User: The target is bacterial D-aminoacyl-tRNA deacylase: MKALVQRVSEASVSVNGQIVGQIAAGLLVYVGLEKADQDADLEWLGRKVLGMRVFADEAGKMNLPLGERGLLLVSQFTHTGDLRRGQRPGFDSAMSVSQARIWWPRVISFFQTRHHQVATGEFQADMKVASINDGPATFWLDSYSRTADKSFSASSFDNP
The starting nanobody, numbered sequentially, is: QVQLVESGGGSVQAGGSLRLSCAASGNVSSLRVMGWFRQGPGKEREGVASILTGSGRTYYTDSVKGRFTISQDNAKNTIYLQMNSLKPEDTAMYFCAGSLIYYEGDIIEGLFDYWGRGTQVTVSS

Backbone model:
């Protein structure tokens, strides 16, 4: 399971010119669901999103987690894109649409049971995402990075 | 699991140089960012330098820019901190750290999952 996380001063998702999800300050999270995803992948990714200390305290130091701030969740399979074999992205690791339709409510429920201010996009809709990246601050999470056991190498990392 | 072991600490006179090493073992290809932190006497721990293990791109706190250089040797799973023009205010315990989260820019302590035990650097005037 992959996520691209942006710290935002505001973000929204529109479908057919109507806002379907909106936050003020908080985290915009693009979630990429994958074929091999298990409950442990969601649990790791969800705990990292909720616990990452990327907000400034009173001294201006990045010491605070999400806290009371908004969380905007967007489903995004393009984060699983593989360009190692050409310029056309391959999505062989991406979860099927039918499986993703089952999994996406689980992702939402994980966050809604643990955080009060959760907004979402619309699954499979033609979404327009607007945001102000506050920093900029952008983070890449990959739940499968926990299991790798190889030397340091530029070729060992997938492109975001 | 990842293990981080620092070495190369010691005492040096002001204006001198030291090179710190941090050897990583275990699940090392999982590390997206590695860095150095320091904690001076009676001070909070602060970020010093970081490196993106994939691209080799580096970031520094302002107080060490132009004096310190972070580098990596992928074949040895090791990062280095070359410390030049050392000052008494550089006296601290230096910690190696590793993050599973890829990010660019500021050195954010809260994103680092793995920590070494530290190595002492003492700079005398």
């Amino acid at each position: 399971m992959k996520a691209l996380v942006q710290r935002v001063s505001e973000a929204s998702v529109s479908v057919n010119g109507q806002i379907v999800g909106q936050i003020a300050a908080g985290l915009l999270v693009y979630v990429g669901l994958e074929k091999a995803d298990q409950d442990a992948d969601l649990e790791w990714l969800g705990r990292k999103v909720l616990g990452m200390r990327v907000f400034a305290d009173e001294a201006g130091k990045m010491n605070l987690p999400l806290g009371e701030r908004g969380l905007l969740l967007v489903s995004q399979f393009t984060h699983t894109g593989d360009l190692r074999r050409g310029q056309r992205p391959g999505f062989d690791s991406a979860m099927s649409v039918s499986q993703a339709r089952i999994w996406w409510p689980r992702v939402i429920s994980f966050f809604q049971t643990r955080h009060h201010q959760v907004a979402t996009g619309e699954f499979q809709a033609d979404m327009k995402v607007a945001s102000i990246n506050d920093g900029p601050a952008t983070f890449w999470l990959d739940s499968y990075s926990r299991t790798a056991d190889k030397s340091f190498s530029a070729s060992s990392f997938d492109n975001p | 699991q990842v293990q981080l072991v620092e070495s190369g600490g010691g005492s040096v006179q002001a204006g001198g140089s030291l090179r710190l090493s941090c050897a990583a073992s275990g699940n090392v290809s999982s590390l997206r960012v590695m860095g150095w932190f320091r904690q001076g006497p009676g001070k909070e721990r602060e970020g010093v330098a970081s490196i993106l293990t994939g691209s080799g791109r580096t970031y520094y706190t302002d107080s060490v820019k132009g004096r310190f250089t972070i580098s990596q040797d992928n074949a040895k799973n090791t990062i280095y901190l070359q410390m030049n023009s050392l000052k008494p205010e550089d006296t601290a315990m230096y910690f190696c750290a590793g993050s599973l989260i890829y990010y660019e820019g500021d050195i954010i302590e809260g994103l680092f999952d793995y920590w070494g035990r530290g190595t002492q650097v003492t700079v005398s005037s």

Model: All structures and binding changes here are computed predictions, with no laboratory measurement behind them.

User: What does Y103W in the binder's CDR3 do?

Model: Predicted affinity rises. The starting nanobody has no reliably modelled binding position, whereas W103 settles against the target's F139. The larger indole ring probably offers that aromatic side chain more nonpolar surface. This design becomes the parent sequence.

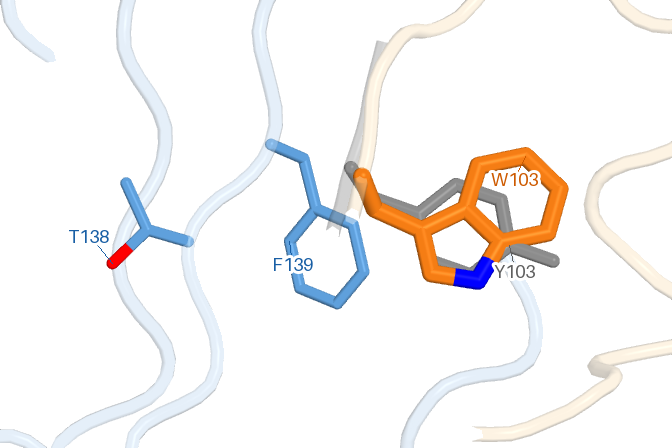
Y103W near target T138 and F139, with the old side chain gray, the new one orange and target residues blue. Each close-up shows one of several predicted models, with close polar atoms joined by dashes; only those that persist from model to model count as bonds in the text.

User: What about R32K in CDR1 with Y102K in CDR3?

Model: The pair raises predicted affinity, and both swaps carry forward. K32, like the arginine, only grazes target S145. K102 keeps the tyrosine's packing and backbone-to-backbone hydrogen bond with target W140, while binder L100 gains contact with S145. Neither swap can take the credit alone.

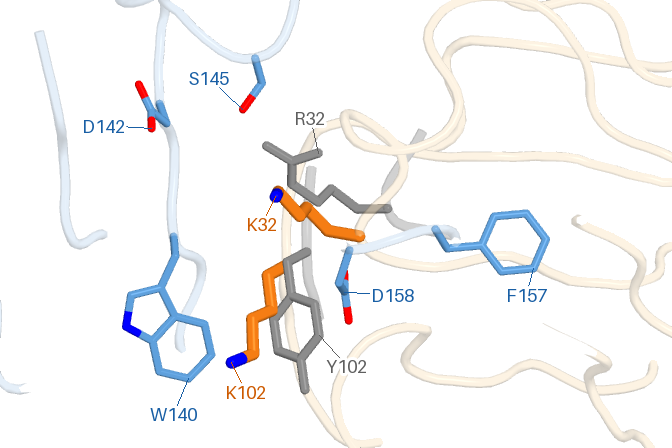
Y102K and R32K with target W140, D142 and S145.

User: And V28T in CDR1 with L100S in CDR3?

Model: Predicted affinity falls, so the parent sequence stays. Position 28 skims target S156 and F157 either way. L100 rests against target W44, S145 and R146, but serine only brushes W44 and K48. Lost hydrophobic packing is the likelier cause, though the swaps come together.

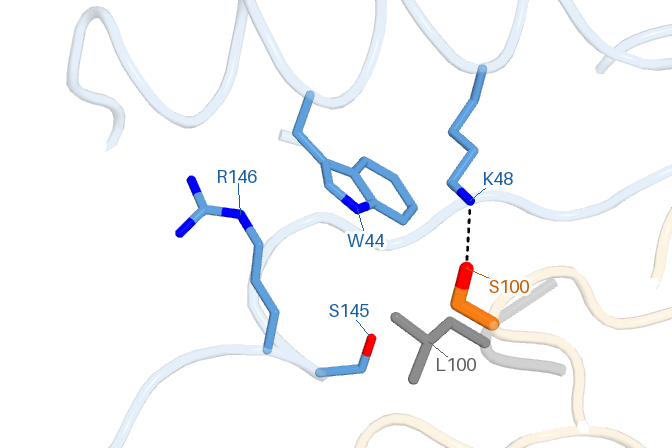
L100S with target W44, K48, S145 and R146.

User: How does K102G with G110N, both in CDR3, fare?

Model: Predicted affinity rises, and both join the parent sequence. G102 gives up packing on target W140 but keeps the backbone hydrogen bond, which needs no side chain. G110 hardly reaches target R53, whereas N110 lies against it and hydrogen-bonds to R53, N63 and the M62 backbone.

The nanobody also repositions. Its E104 now meets W140 and its Q1 backbone bonds to target D149, while its R45 loses target K61 and its L100 leaves R146. Either swap could drive the gain.

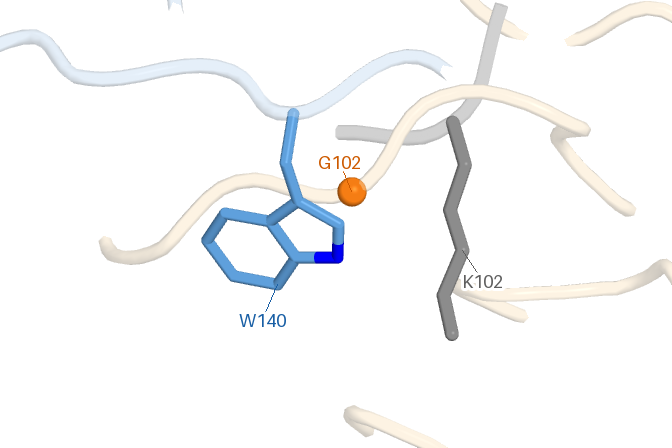
K102G beside target W140.

User: What happens with N110S and Y114F in CDR3?

Model: Predicted affinity holds about level, and neither is kept. S110 still leans on target R53 and bonds to its backbone, replacing asparagine's wider network, and binder Q1 loses D149. Position 114 has no lasting contact with either ring. Asparagine's particular hydrogen bonds seem dispensable.

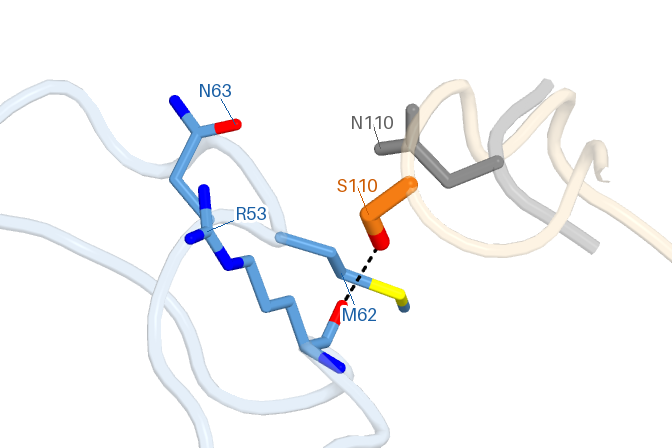
N110S with target R53, M62 and N63.

User: And D106T with N110K in CDR3?

Model: Predicted affinity falls sharply, and both are dropped. In the parent sequence, D106 only grazes target M62, while N110 bonds around R53. This design has no dependable binding position. The pair removes a negative charge and adds a positive one near an arginine, but which swap matters is unresolved.

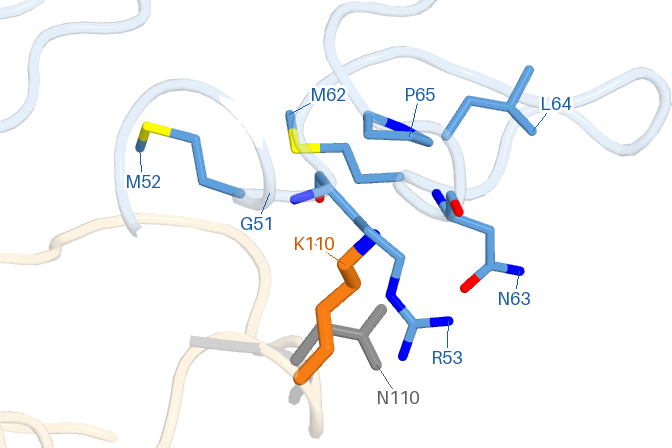
N110K overlaid on the parent's pose, near target R53, M62 and N63.

User: What does N110F do?

Model: It leaves predicted affinity essentially unchanged and is not adopted. Phenylalanine trades asparagine's hydrogen bonds for packing against target R53 and N63. The binder shifts, its E109 forming a salt bridge with target K61 as its Q1 loses D149. This site apparently tolerates quite different side chains.

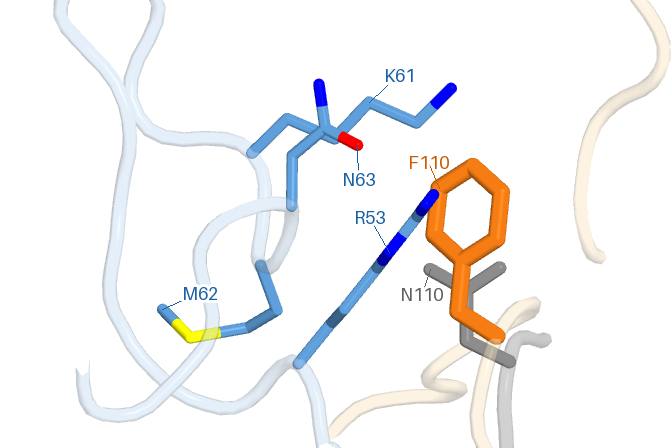
N110F with target R53, K61, M62 and N63.

User: And N110D?

Model: Here predicted affinity falls, so the parent sequence stands. D110 sits against target R53 and bonds to its backbone, forming no salt bridge and losing the bonds to N63 and M62. Binder I101 gains contact with target K48. Serine makes similar contacts without penalty, so the cost may lie in partly burying an unpaired negative charge.

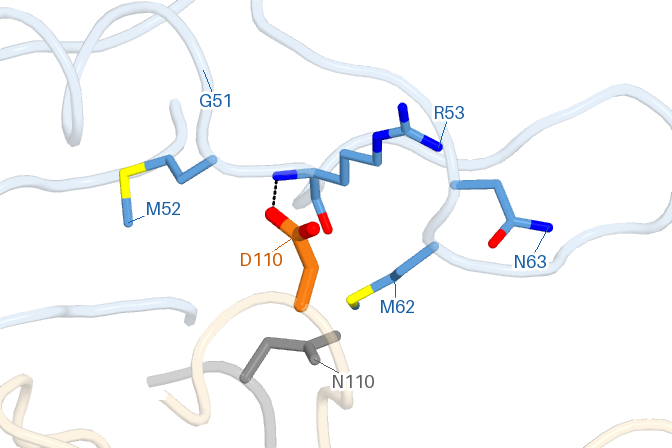
N110D with target R53, M62 and N63.

User: What about D113W in CDR3?

Model: Predicted affinity falls steeply, and the swap is rejected. D113 forms a salt bridge with target K48; with tryptophan, the nanobody has no convincing placement. Losing the charge pair probably matters, and the bulky ring may also fit poorly.

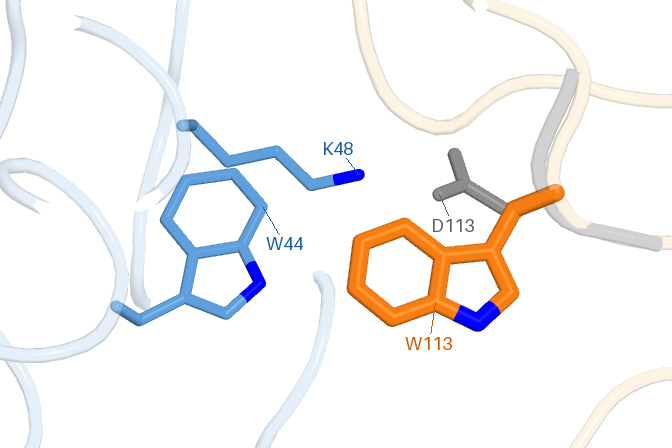
D113W overlaid on the parent's pose, near target W44 and K48.

User: How does L111V in CDR3 do?

Model: It lowers predicted affinity, so leucine stays. L111 nestles against target M52, V54 and F139, while valine makes only glancing contact with V54 and F139. The binder moves and its Q1 loses D149. Valine seems too short to fill this hydrophobic patch.

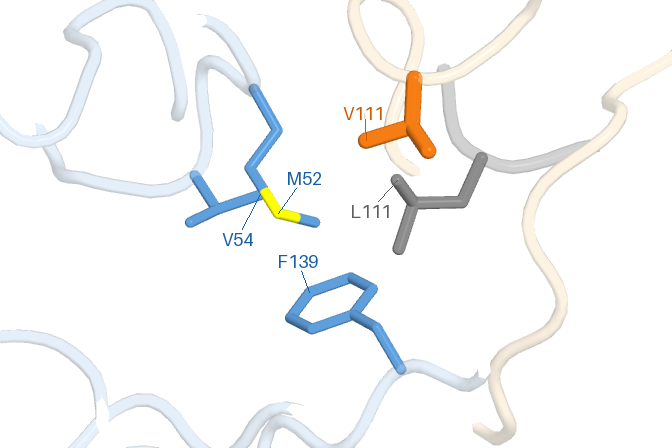
L111V with target M52, V54 and F139.

User: And G102E?

Model: Predicted affinity falls, and glycine remains. The backbone bond to target W140 survives, but the binder shifts. Its L100 and I101 gain contact with target R146 and K48, while its N27 and N110 lose bonds to the S145 and M62 backbones and its L111 leaves V54. Accommodating glutamate may disturb the wider fit.

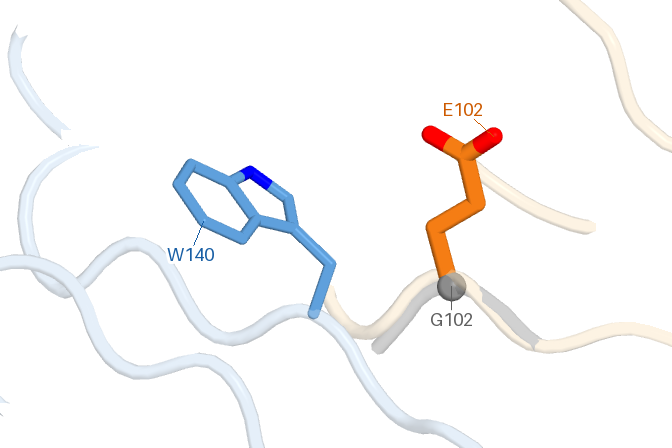
G102E beside target W140.

User: What comes of K32F with L100G?

Model: The result is a large fall in predicted affinity, so neither is kept. In the parent sequence, K32 skims target W140 and L100 presses against W44; this design finds no reliable position. That echoes the design containing L100S, although phenylalanine at 32 could contribute.

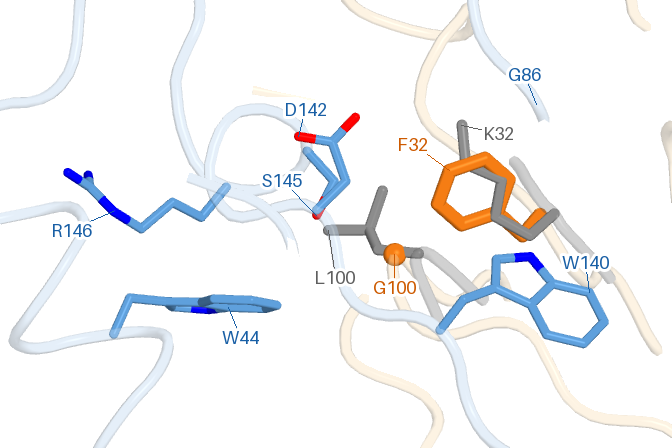
L100G and K32F with target W44, W140, D142 and S145.

User: And G102T with E104M in CDR3?

Model: Again predicted affinity falls sharply, and both are discarded. G102 and E104 engage target W140 through backbone bonding and packing, respectively, but the new design has no trustworthy placement. Branched threonine might crowd the backbone pairing, or glutamate's loss might matter.

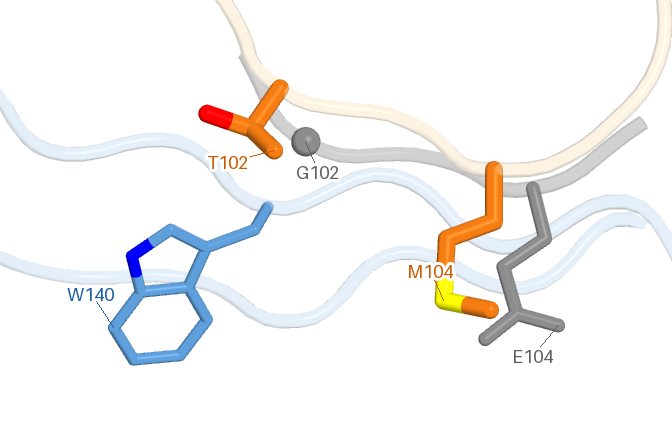
G102T and E104M near target W140.

User: What does reverting with K32R do?

Model: Predicted affinity falls, so lysine stays. K32 only brushes target W140, whereas R32 forms a salt bridge with target D142. The binder shifts and its Q1 loses D149. These contacts do not clearly explain the decline, and a new salt bridge evidently guarantees no gain.

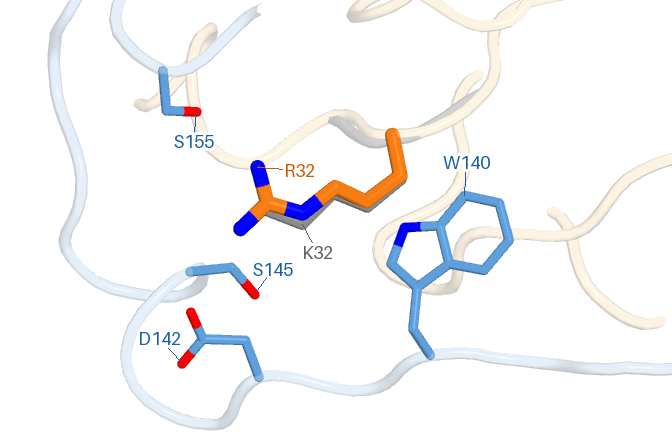
K32R near target W140, D142 and S145, with the old binder overlaid on the new pose.

User: What about N27S in CDR1?

Model: Predicted affinity scarcely moves, and the parent sequence is retained. N27 bonds to the target's S145 backbone and rests on A148, while serine just skims R146 and A148. The binder repositions and its Q1 loses D149, suggesting these peripheral contacts contribute little.

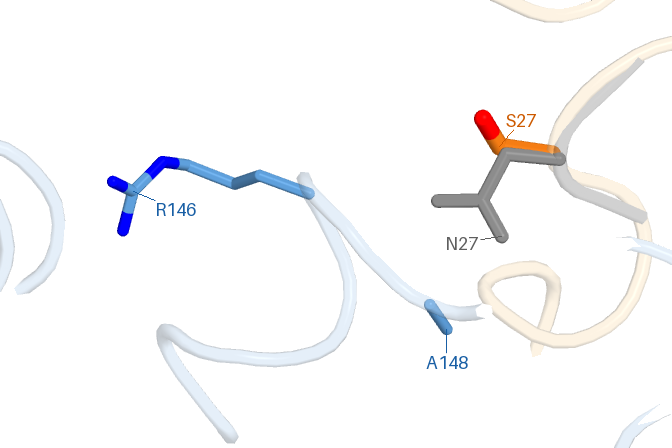
N27S near target R146 and A148, with the old binder overlaid on the new pose.

User: And S55D in CDR2 with N110K?

Model: Predicted affinity rises, and both carry forward. Position 55 makes no persistent target contact before or after. K110 replaces asparagine's hydrogen bonds with packing against target R53 and N63, despite sharing R53's positive charge. The binder shifts and its Q1 loses D149. The contacts do not explain the gain, and neither swap is isolated, but lysine at 110 alone seems unlikely to account for the earlier fall with D106T.

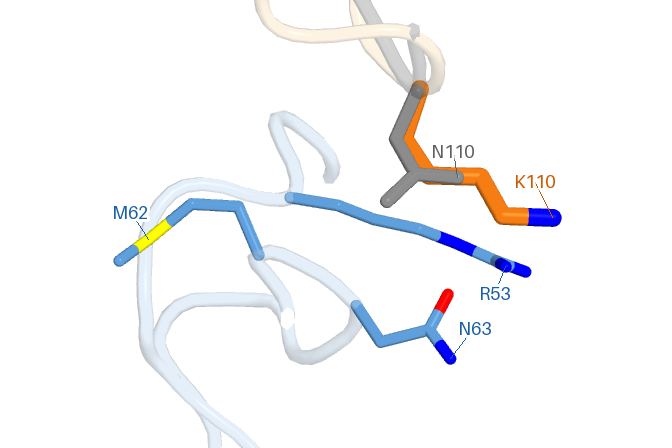
N110K near target R53, M62 and N63, with the old binder overlaid on the new pose.

User: Which design is best overall, and what does this target want?

Model: The best combines R32K, S55D, Y102G, Y103W and G110K, with far higher predicted affinity than the start and a confidently modelled interface: QVQLVESGGGSVQAGGSLRLSCAASGNVSSLKVMGWFRQGPGKEREGVASILTGDGRTYYTDSVKGRFTISQDNAKNTIYLQMNSLKPEDTAMYFCAGSLIGWEGDIIEKLFDYWGRGTQVTVSS

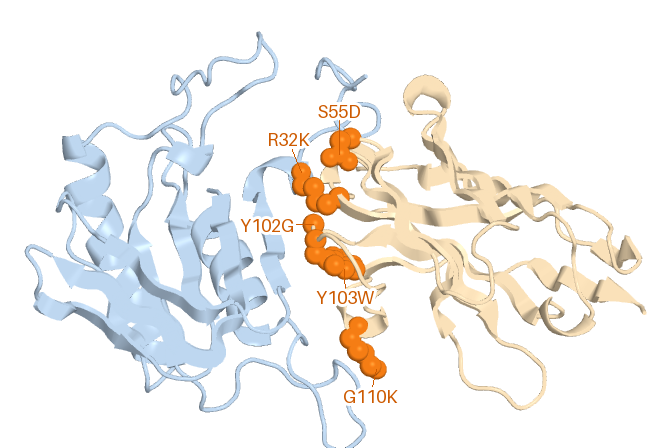
The final complex, target pale blue and binder pale orange, with side chains that differ from the start as orange spheres.

The predictions favor a hydrophobic CDR3 surface around target F139: tryptophan at binder 103 and leucine at 111, supported by I101 and I108, which are never varied. They also favor L100 against target W44, glycine at 102 pairing with the W140 backbone, E104 alongside W140, and aspartate at 113 facing K48. Support for L100 and E104 comes only from paired swaps. Binder 110 accepts varied side chains that lie against target R53.

The predictions disfavor shortening binder 100 or 111, replacing D113 with tryptophan, acidic residues at 102 or 110, and arginine at 32.